# Edits to a nanobody against an Azospirillum response regulator

Target, a response regulator from Azospirillum: MPIRVLIIEDEPLIVLDLKAILGELGCEVAAVAGTAEEALEAAGRERLDLILADIRLPGPMDGIDAVKAIQARARIPVLFVTGNWRELRDRGLPDAMAIGKPYLPSVLRQAIQTVMGQTVTGNGR

Starting nanobody (the binder), numbered sequentially: QVQLQESGGGLVQAGGSLRLSCAASGSTSGISSVTWYRQAPGKQREWVATMLKSGILYYASSVEGRFTLSRDNAKNTVYLQMNSLKPEDTAVYYCNLYRDKTYYWGQGTQVTVSS

Modelled complex:
Amino acid sequence: MPIRVLIIEDEPLIVLDLKAILGELGCEVAAVAGTAEEALEAAGRERLDLILADIRLPGPMDGIDAVKAIQARARIPVLFVTGNWRELRDRGLPDAMAIGKPYLPSVLRQAIQTVMGQTVTGNGR
Amino acid sequence: QVQLQESGGGLVQAGGSLRLSCAASGSTSGISSVTWYRQAPGKQREWVATMLKSGILYYASSVEGRFTLSRDNAKNTVYLQMNSLKPEDTAVYYCNLYRDKTYYWGQGTQVTVSS
Repeated sequence: MPIRVLIIEDEPLIVLDLKAILGELGCEVAAVAGTAEEALEAAGRERLDLILADIRLPGPMDGIDAVKAIQARARIPVLFVTGNWRELRDRGLPDAMAIGKPYLPSVLRQAIQTVMGQTVTGNGR
Repeated sequence: QVQLQESGGGLVQAGGSLRLSCAASGSTSGISSVTWYRQAPGKQREWVATMLKSGILYYASSVEGRFTLSRDNAKNTVYLQMNSLKPEDTAVYYCNLYRDKTYYWGQGTQVTVSS
């Protein structure tokens, strides 16, 4: 079954780029959320295997808040797409997996494989 | 236009309970999500709990098992039942409503938990 991904990102051009790379990897984009509230709705309605999250979102909740809320309810692997590692550390996620923008497709692919291996290594086939 | 009124805050001893209310006025149409935040003096605003319009609930790990969201649709009100309160729960609590890509805020209600 394809890996089902939630994209949390409010910039349309970045969303298009992520969708293209995920499509090449054989992943299914289950939802795209431009706000934390939309992300919570998607996570409550969809079976998800991976979250790709930006930190900065419009509204009072940011991407870190959204991820923390989702992970309190379900343990879903997360890859942050951000250059702001300091904020992840300062907000209590010092070991969060992250890649910066801009990113090469090969770097994103490797990061996804690493994050998925941390949670599903027993199914390496 | 939507207006929100929080109520139910107060002073309580550690281990006690309070029930906060967030009453919305202006429309019964359009299901919306309601989120509680809190802010202690000198600290950043902290997410507490969310009720999605579908009824799905999310809680921060710091309050899971102690706080419970519920809704009374006839009164257009969301409740936050807060049990086993700790001094760390001391803050101004705000409800926030998200509808049609717009955020609405209440004025906040003070919760003070004494040791």

All structures and outcomes here came from computation, and none reflects a measured affinity.

## Trial 1: Y103M

Binder Tyr103, in CDR3, hydrogen-bonded to target Glu37 and lay against Glu37, Gly59 and Pro60. Its replacement by methionine was predicted to be tolerated, and the starting design remained the running best. Met103 lost Glu37 but kept the loop residues Gly59 and Pro60. Binder Tyr37 and Asn96 gained contacts with Pro60, which may have compensated.

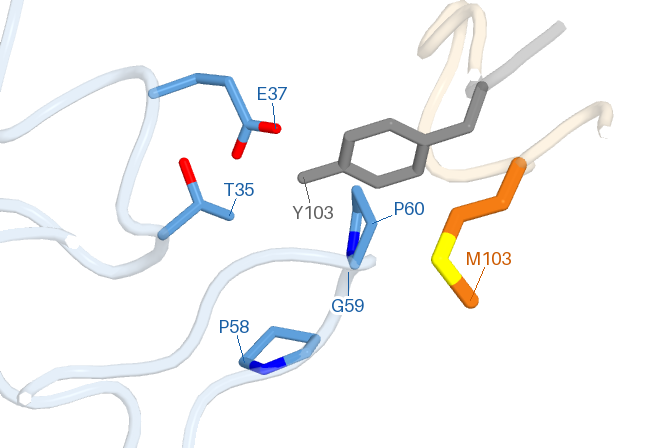
Y103M near target Glu37, Gly59 and Pro60, with the old side chain gray, the new one orange and target residues blue. Each close-up shows one of several predicted models, with close polar atoms joined by dashes; the text counts only contacts that most of the models share.

## Trial 2: N96Y

Asn96, in the binder's CDR3, only grazed target Pro60. A tyrosine here left the score essentially unchanged and was not kept. The new ring packed against Pro60, but binder Trp105 lost its own contact there, suggesting that one aromatic group had merely substituted for another.

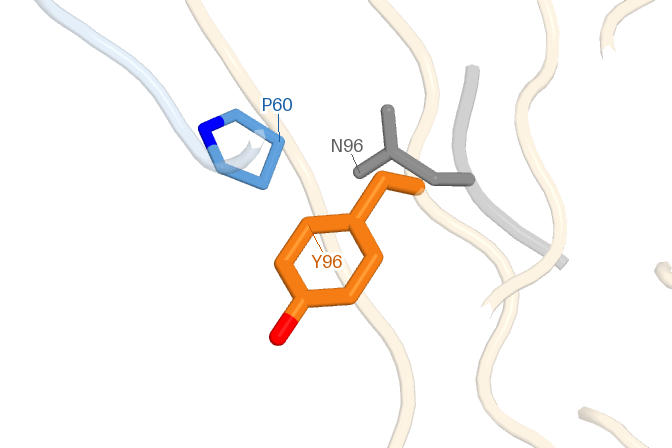
N96Y beside target Pro60.

## Trial 3: Y58L and Y98W

Binder Tyr58, in CDR2, hydrogen-bonded to the backbone of target Leu40 and Gly44 and rested on Leu40, Ala69 and Arg73. Binder Tyr98, in CDR3, lay against target Glu37. The double edit was far inferior by the score and was discarded. No reliable binding pose emerged. Leucine lacks tyrosine's reach and hydroxyl, and tryptophan adds bulk, but their effects could not be separated.

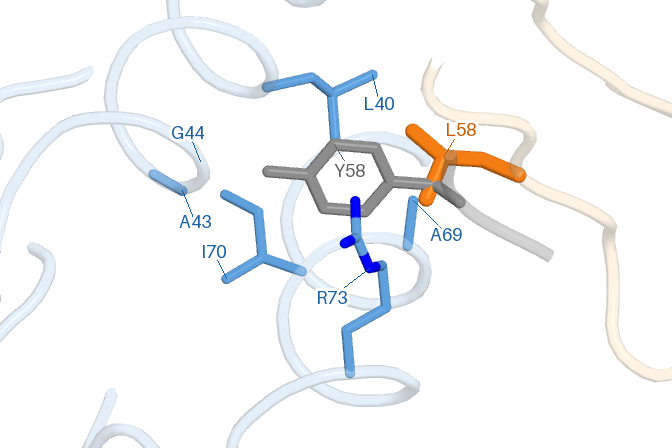
Y58L among target Leu40, Gly44, Ala69 and Arg73.

## Trial 4: Y103N

Asparagine replaced binder Tyr103, whose partners were target Glu37, Gly59 and Pro60. The calculation was indifferent, so the running best stood. Asn103 touched only Pro60, and binder Leu57 lost its backbone hydrogen bond to target Arg73. Around the target's Gly59–Pro60 loop, binder Asn96 and Tyr98 gained contacts, Tyr37 exchanged packing for a hydrogen bond, and Trp105 lost contact. The loop appeared to accept several arrangements.

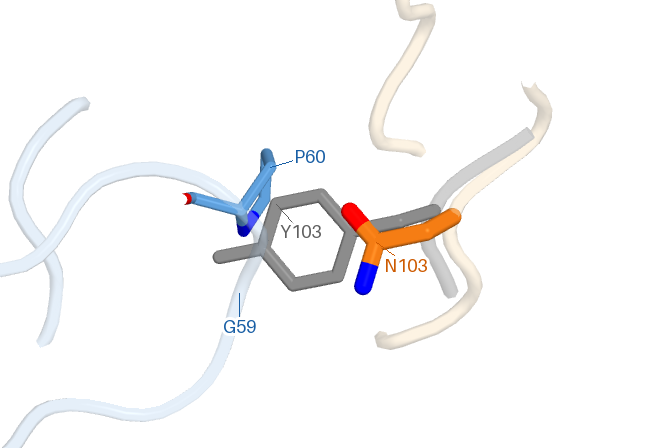
Y103N near target Gly59 and Pro60, with the old binder superposed on the new pose.

## Trial 5: R99K

Arg99, in the binder's CDR3, had no persistent contact with the target. The change to lysine was predicted to improve binding greatly, and this design became the running best. Lys99 made no lasting contact either, but nearby binder Lys101 formed a salt bridge with target Glu38. Because the edit preserved charge, the benefit was probably indirect, perhaps through a change in loop conformation.

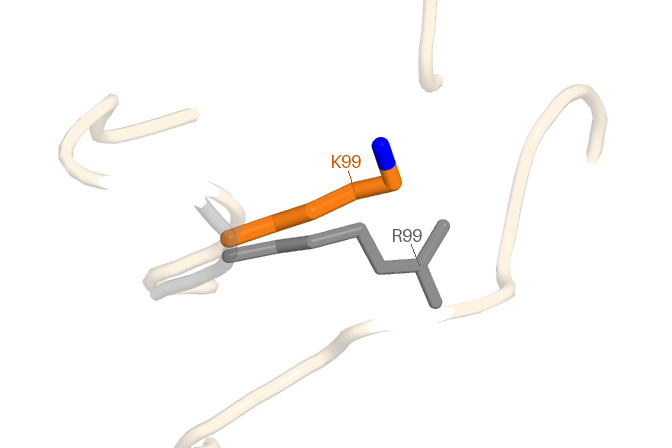
R99K, with no target residue close enough to be drawn.

## Trial 6: S33H and Y58R

Binder Ser33, in CDR1, brushed target Glu37, while binder Tyr58 spanned target Leu40, Ala69 and Arg73. The calculation strongly disfavored the pair, which was dropped. The variant had no dependable pose. Arginine would bring positive charge close to target Arg73, and histidine might crowd the space near Glu37; either could have contributed.

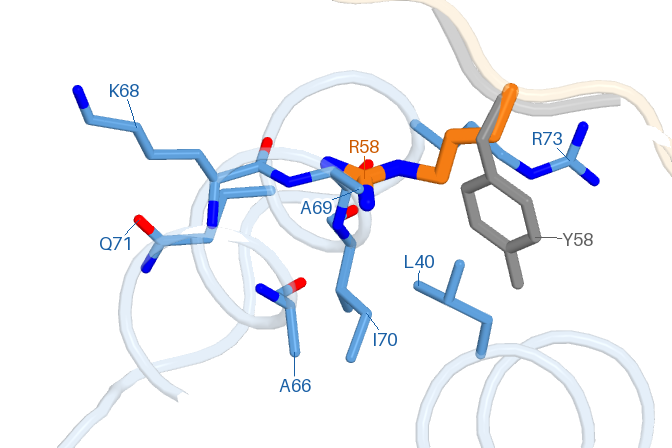
Y58R near target Leu40, Ala69 and Arg73, with the variant superposed on the earlier design's pose.

## Trial 7: L57S and Y103G

Binder Leu57, in CDR2, hydrogen-bonded through its backbone to target Arg73, and binder Tyr103 covered target Glu37, Gly59 and Pro60. Together the edits were predicted to be highly damaging and were not retained. Ser57 scarcely reached Arg73, Gly103 had no steady partner, and binder Lys101 lost its salt bridge to target Glu38. Unlike methionine or asparagine, glycine offers no side chain to Pro60 and may loosen CDR3, although L57S could also have been responsible.

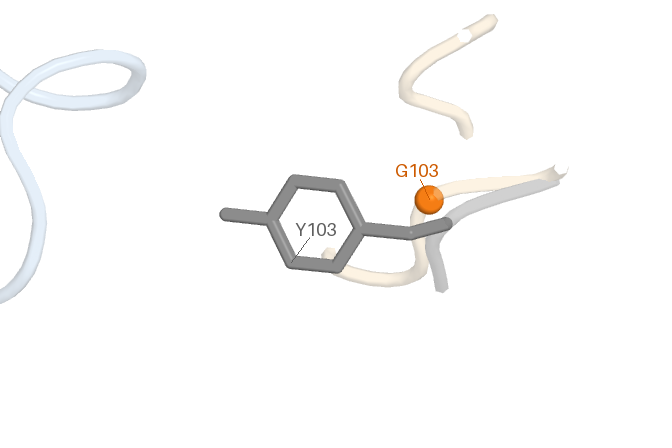
Y103G, with the old binder superposed on the new pose and no target residue within drawing range.

## Trial 8: I31A and S32R

Neither Ile31 nor Ser32, both in the binder's CDR1, contacted the target consistently. The edited design was superior by the score and became the running best, carrying both edits alongside R99K. Ala31 stayed out of contact, whereas Arg32 formed salt bridges with target Glu38 and Glu41 and packed against Glu41. A long, positive side chain suits this acidic helix face and plausibly explained the gain, but neither edit was tested alone.

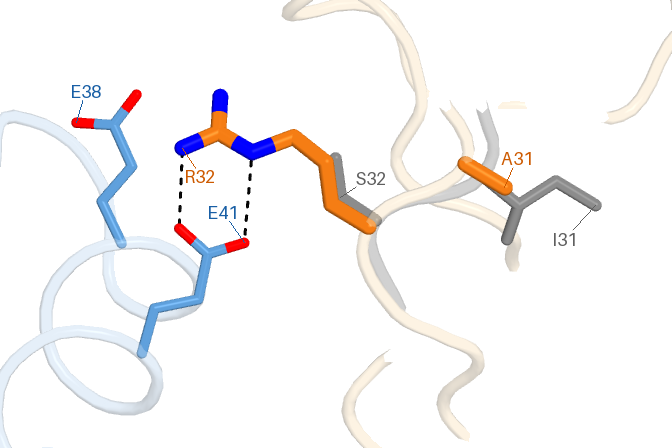
S32R and I31A, shown with target Glu38 and Glu41.

## Trial 9: T28I

Thr28, in the binder's CDR1, had no regular target partner. Isoleucine was predicted to impair binding and was rejected. Ile28 also stayed clear of the target, yet binder Arg32 stopped packing on target Glu41, and binder Tyr98 lost a hydrogen bond to target Glu38 present in the running best. Exchanging a hydroxyl for a larger nonpolar group may have shifted the loops.

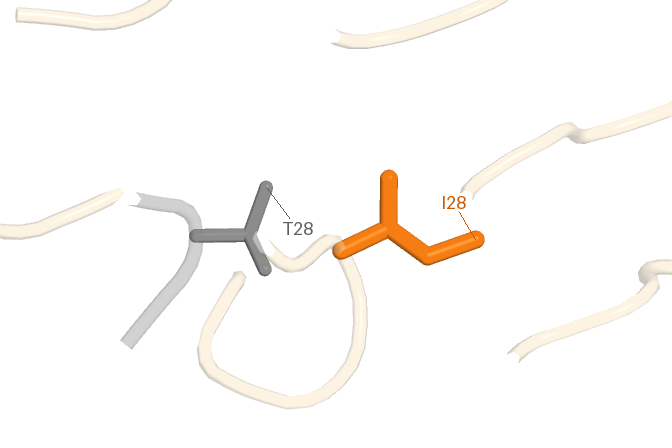
T28I, with the old binder overlaid on the new pose and no target residue near enough to show.

## Trial 10: T28I and V34A

Binder Thr28 and Val34, both in CDR1, lacked stable target contacts. This combination was inferior by the score, leaving the running best in place. Neither new residue engaged the target, and both binder Tyr98 and Lys101 lost their bonds to target Glu38. The resemblance to the previous trial pointed to T28I as the likelier cause.

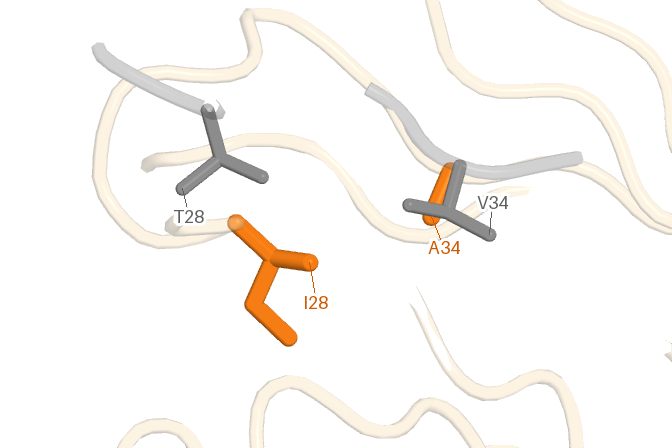
T28I and V34A, with the old binder overlaid on the new pose and no target residue in range.

## Trial 11: S29A

Ser29, in the binder's CDR1, made no sustained contact with the target. Alanine was neutral by the score and was not adopted. It likewise had no target partner, so the serine hydroxyl appeared dispensable.

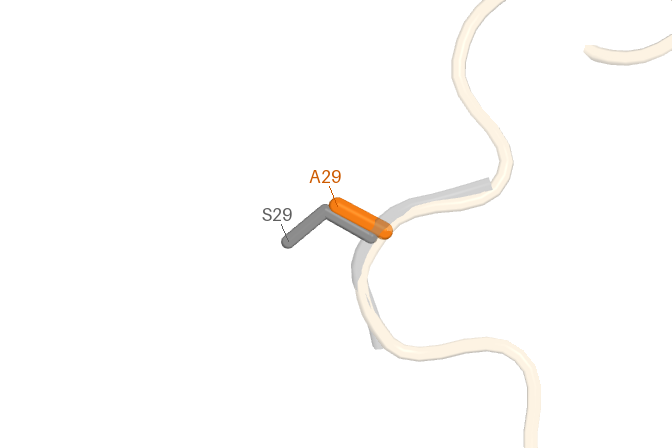
S29A, with no target residue close enough to appear.

## Trial 12: V34A and T102E

Binder Val34 in CDR1 and Thr102 in CDR3 were both without steady target contacts. The two edits were predicted to be tolerated, but neither was carried forward. Ala34 and Glu102 remained off the interface, which probably explained why an added negative charge cost nothing evident against this acidic site.

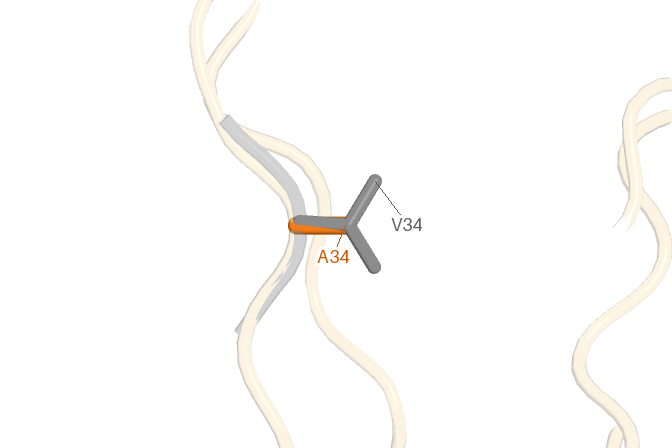
V34A, without any target residue in drawing range.

## Trial 13: I56Y and Y58V

In CDR2, binder Ile56 lay against target Gly44, while binder Tyr58 hydrogen-bonded to the backbone of target Leu40 and packed on Leu40, Ala69 and Arg73. A large predicted loss of binding followed, and the edits were set aside. The binder could not be placed with confidence. Tyrosine may have been too bulky against the helix at Gly44, particularly with the ring at binder position 58 removed.

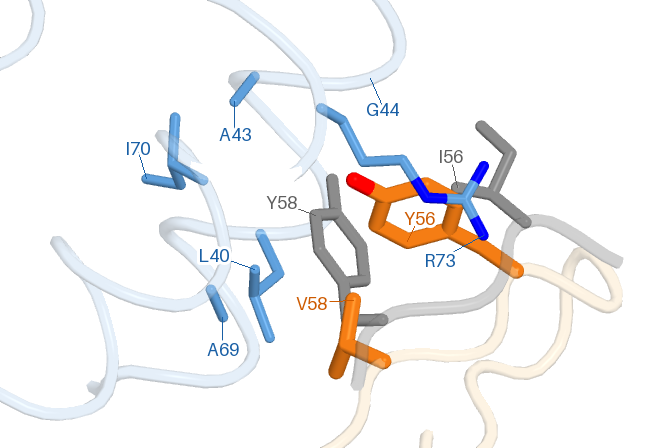
Y58V and I56Y near target Leu40, Gly44, Ala69 and Arg73.

## Trial 14: R32H and Y58V

Binder Arg32 formed salt bridges with target Glu38 and Glu41, and binder Tyr58 lay across target Leu40, Ala69 and Arg73. The calculation neither favored nor disfavored replacing both, and the running best was unchanged. His32 had no lasting contact, and Val58 only skimmed Leu40 and Arg73. Binder Thr50 and Ile56 lost target Leu40 and Gly44, while binder Thr35, Arg45 and Trp47 gained contacts with target Pro60, Gly59 and Asp65, respectively. A shift toward the target loop may have compensated, though the contacts did not fully explain the result. Neither Arg32 nor Tyr58 was therefore indispensable in the calculation.

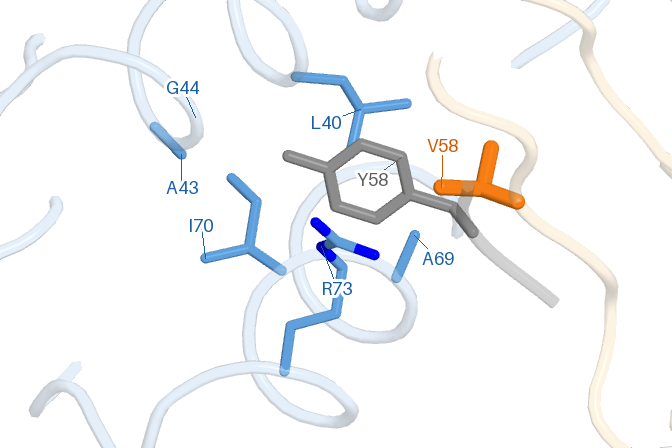
Y58V among target Leu40, Gly44, Ala69 and Arg73.

## Trial 15: S33L and L57F

Binder Ser33 lightly touched target Glu37, and the backbone of binder Leu57 hydrogen-bonded to target Arg73. The pair was disfavored by the calculation and was not kept. Phe57 preserved the backbone bond and Leu33 packed against Glu37, but binder Arg32 and Tyr98 lost their bonds to target Glu38. The larger residue at position 33 may have disturbed these neighbors, although an effect of L57F was not excluded.

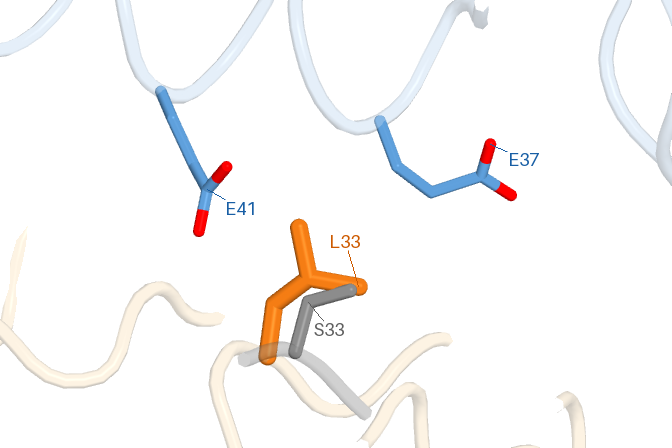
S33L beside target Glu37 and Glu41.

## Trial 16: S33K

Lysine alone replaced binder Ser33, at the edge of contact with target Glu37. This edit was predicted to be severely damaging and was discarded. No trustworthy pose was obtained, despite the apparently complementary charge. Since designs with histidine or leucine here had also fared poorly, the position probably had room only for a small side chain.

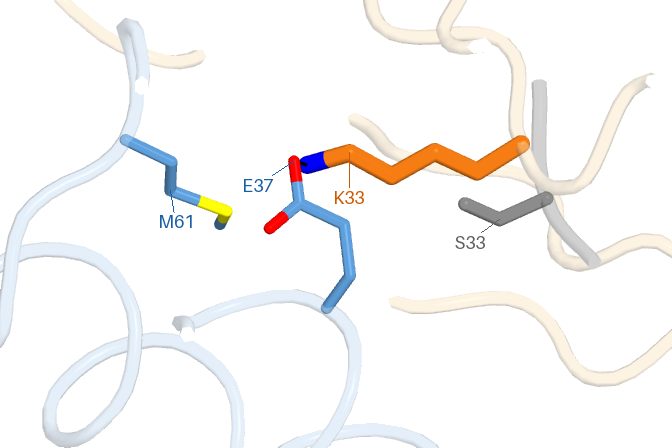
S33K near target Glu37 and Met61.

## Trial 17: Y103R

Arginine was substituted for binder Tyr103, which hydrogen-bonded to target Glu37 and packed on Glu37, Gly59 and Pro60. The score was about level, and tyrosine was retained. Arg103 formed a salt bridge with Glu37 and touched Gly59, while binder Thr35 and Asn96 took up contact with Pro60. Smaller gains and losses occurred elsewhere. The charge pair apparently replaced what the ring had supplied without adding to it.

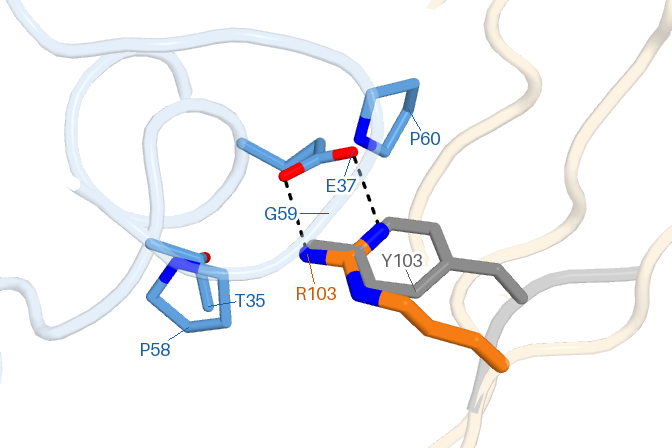
Y103R near target Glu37, Gly59 and Pro60.

## Trial 18: V34A

Binder Val34, a CDR1 residue with no steady target partner, was changed on its own. Alanine was predicted to be tolerated but was not adopted. It made no lasting contact either, and its neutrality supported T28I as the source of the loss in trial 10.

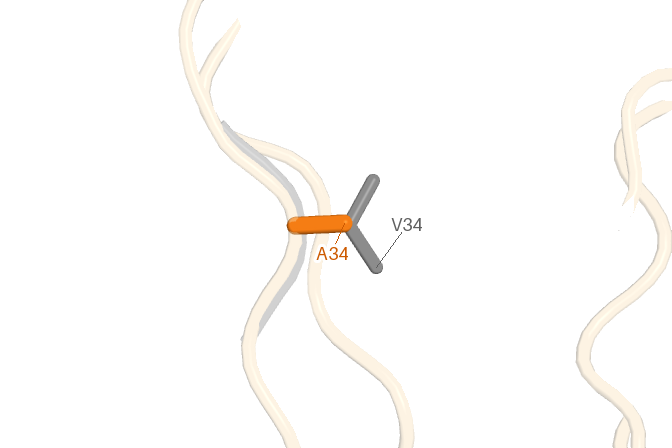
V34A, with no target residue near enough to be shown.

## Trial 19: Y58T and Y103R

Binder Tyr58 contacted target Leu40, Ala69 and Arg73, and binder Tyr103 contacted target Glu37, Gly59 and Pro60. The double variant was markedly inferior by the score and was rejected. It yielded no credible pose. Because Y103R alone had been neutral, the likely cause was Y58T, by itself or in combination. A short, polar threonine would cover little of the surface between the target helices.

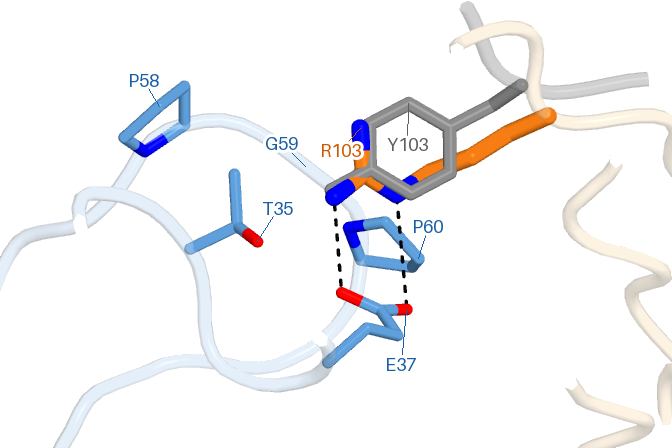
Y103R with target Glu37, Gly59 and Pro60.

## Final design and the target's preferences

The overall best was the design from trial 8, carrying I31A, S32R and R99K. It was far superior to the start by the score, and its interface was predicted with confidence.

Final sequence: QVQLQESGGGLVQAGGSLRLSCAASGSTSGARSVTWYRQAPGKQREWVATMLKSGILYYASSVEGRFTLSRDNAKNTVYLQMNSLKPEDTAVYYCNLYKDKTYYWGQGTQVTVSS

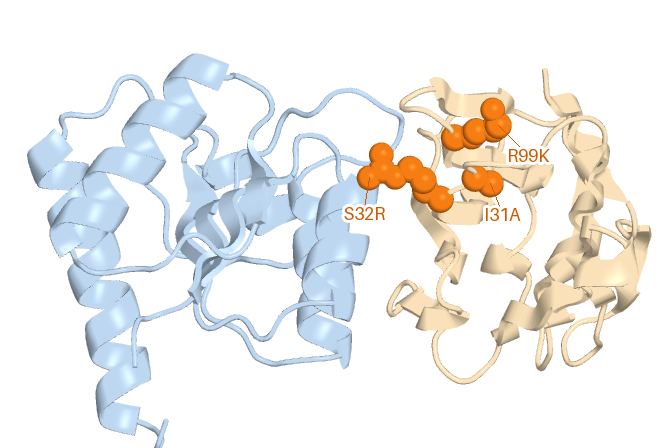
The final complex, with the target pale blue, the binder pale orange and side chains that differ from the start as orange spheres.

The predictions favored positive and hydrogen-bonding side chains at the target's acidic helix. Binder Arg32 paired with target Glu38 and Glu41, while binder Tyr98 and Lys101 bonded to Glu38. Lysine was strongly preferred to arginine at binder position 99, apparently indirectly.

Nonpolar packing carried much of the remaining modelled interface. Binder Tyr37, Trp47 and Trp105 covered target Pro60, Met61 and Ala69, and binder Thr50, Leu52 and Ile56 met target Leu40, Glu41 and Gly44, although these positions were largely unexplored. Tyrosine was the safest choice at binder position 58, between target Leu40, Ala69 and Arg73: its replacements, always made with a second edit, were strongly disfavored except for valine paired with R32H. Binder position 103, facing target Glu37 and the Gly59–Pro60 loop, accepted tyrosine, methionine, asparagine or arginine.

The predictions argued against larger residues at binder position 33, even positive ones, against isoleucine at position 28, and against combining L57S with Y103G. Losses often coincided with broken bonds to target Glu38, so they favored preserving the CDR1 and CDR3 residues that reach it and treating their non-contacting neighbors with care.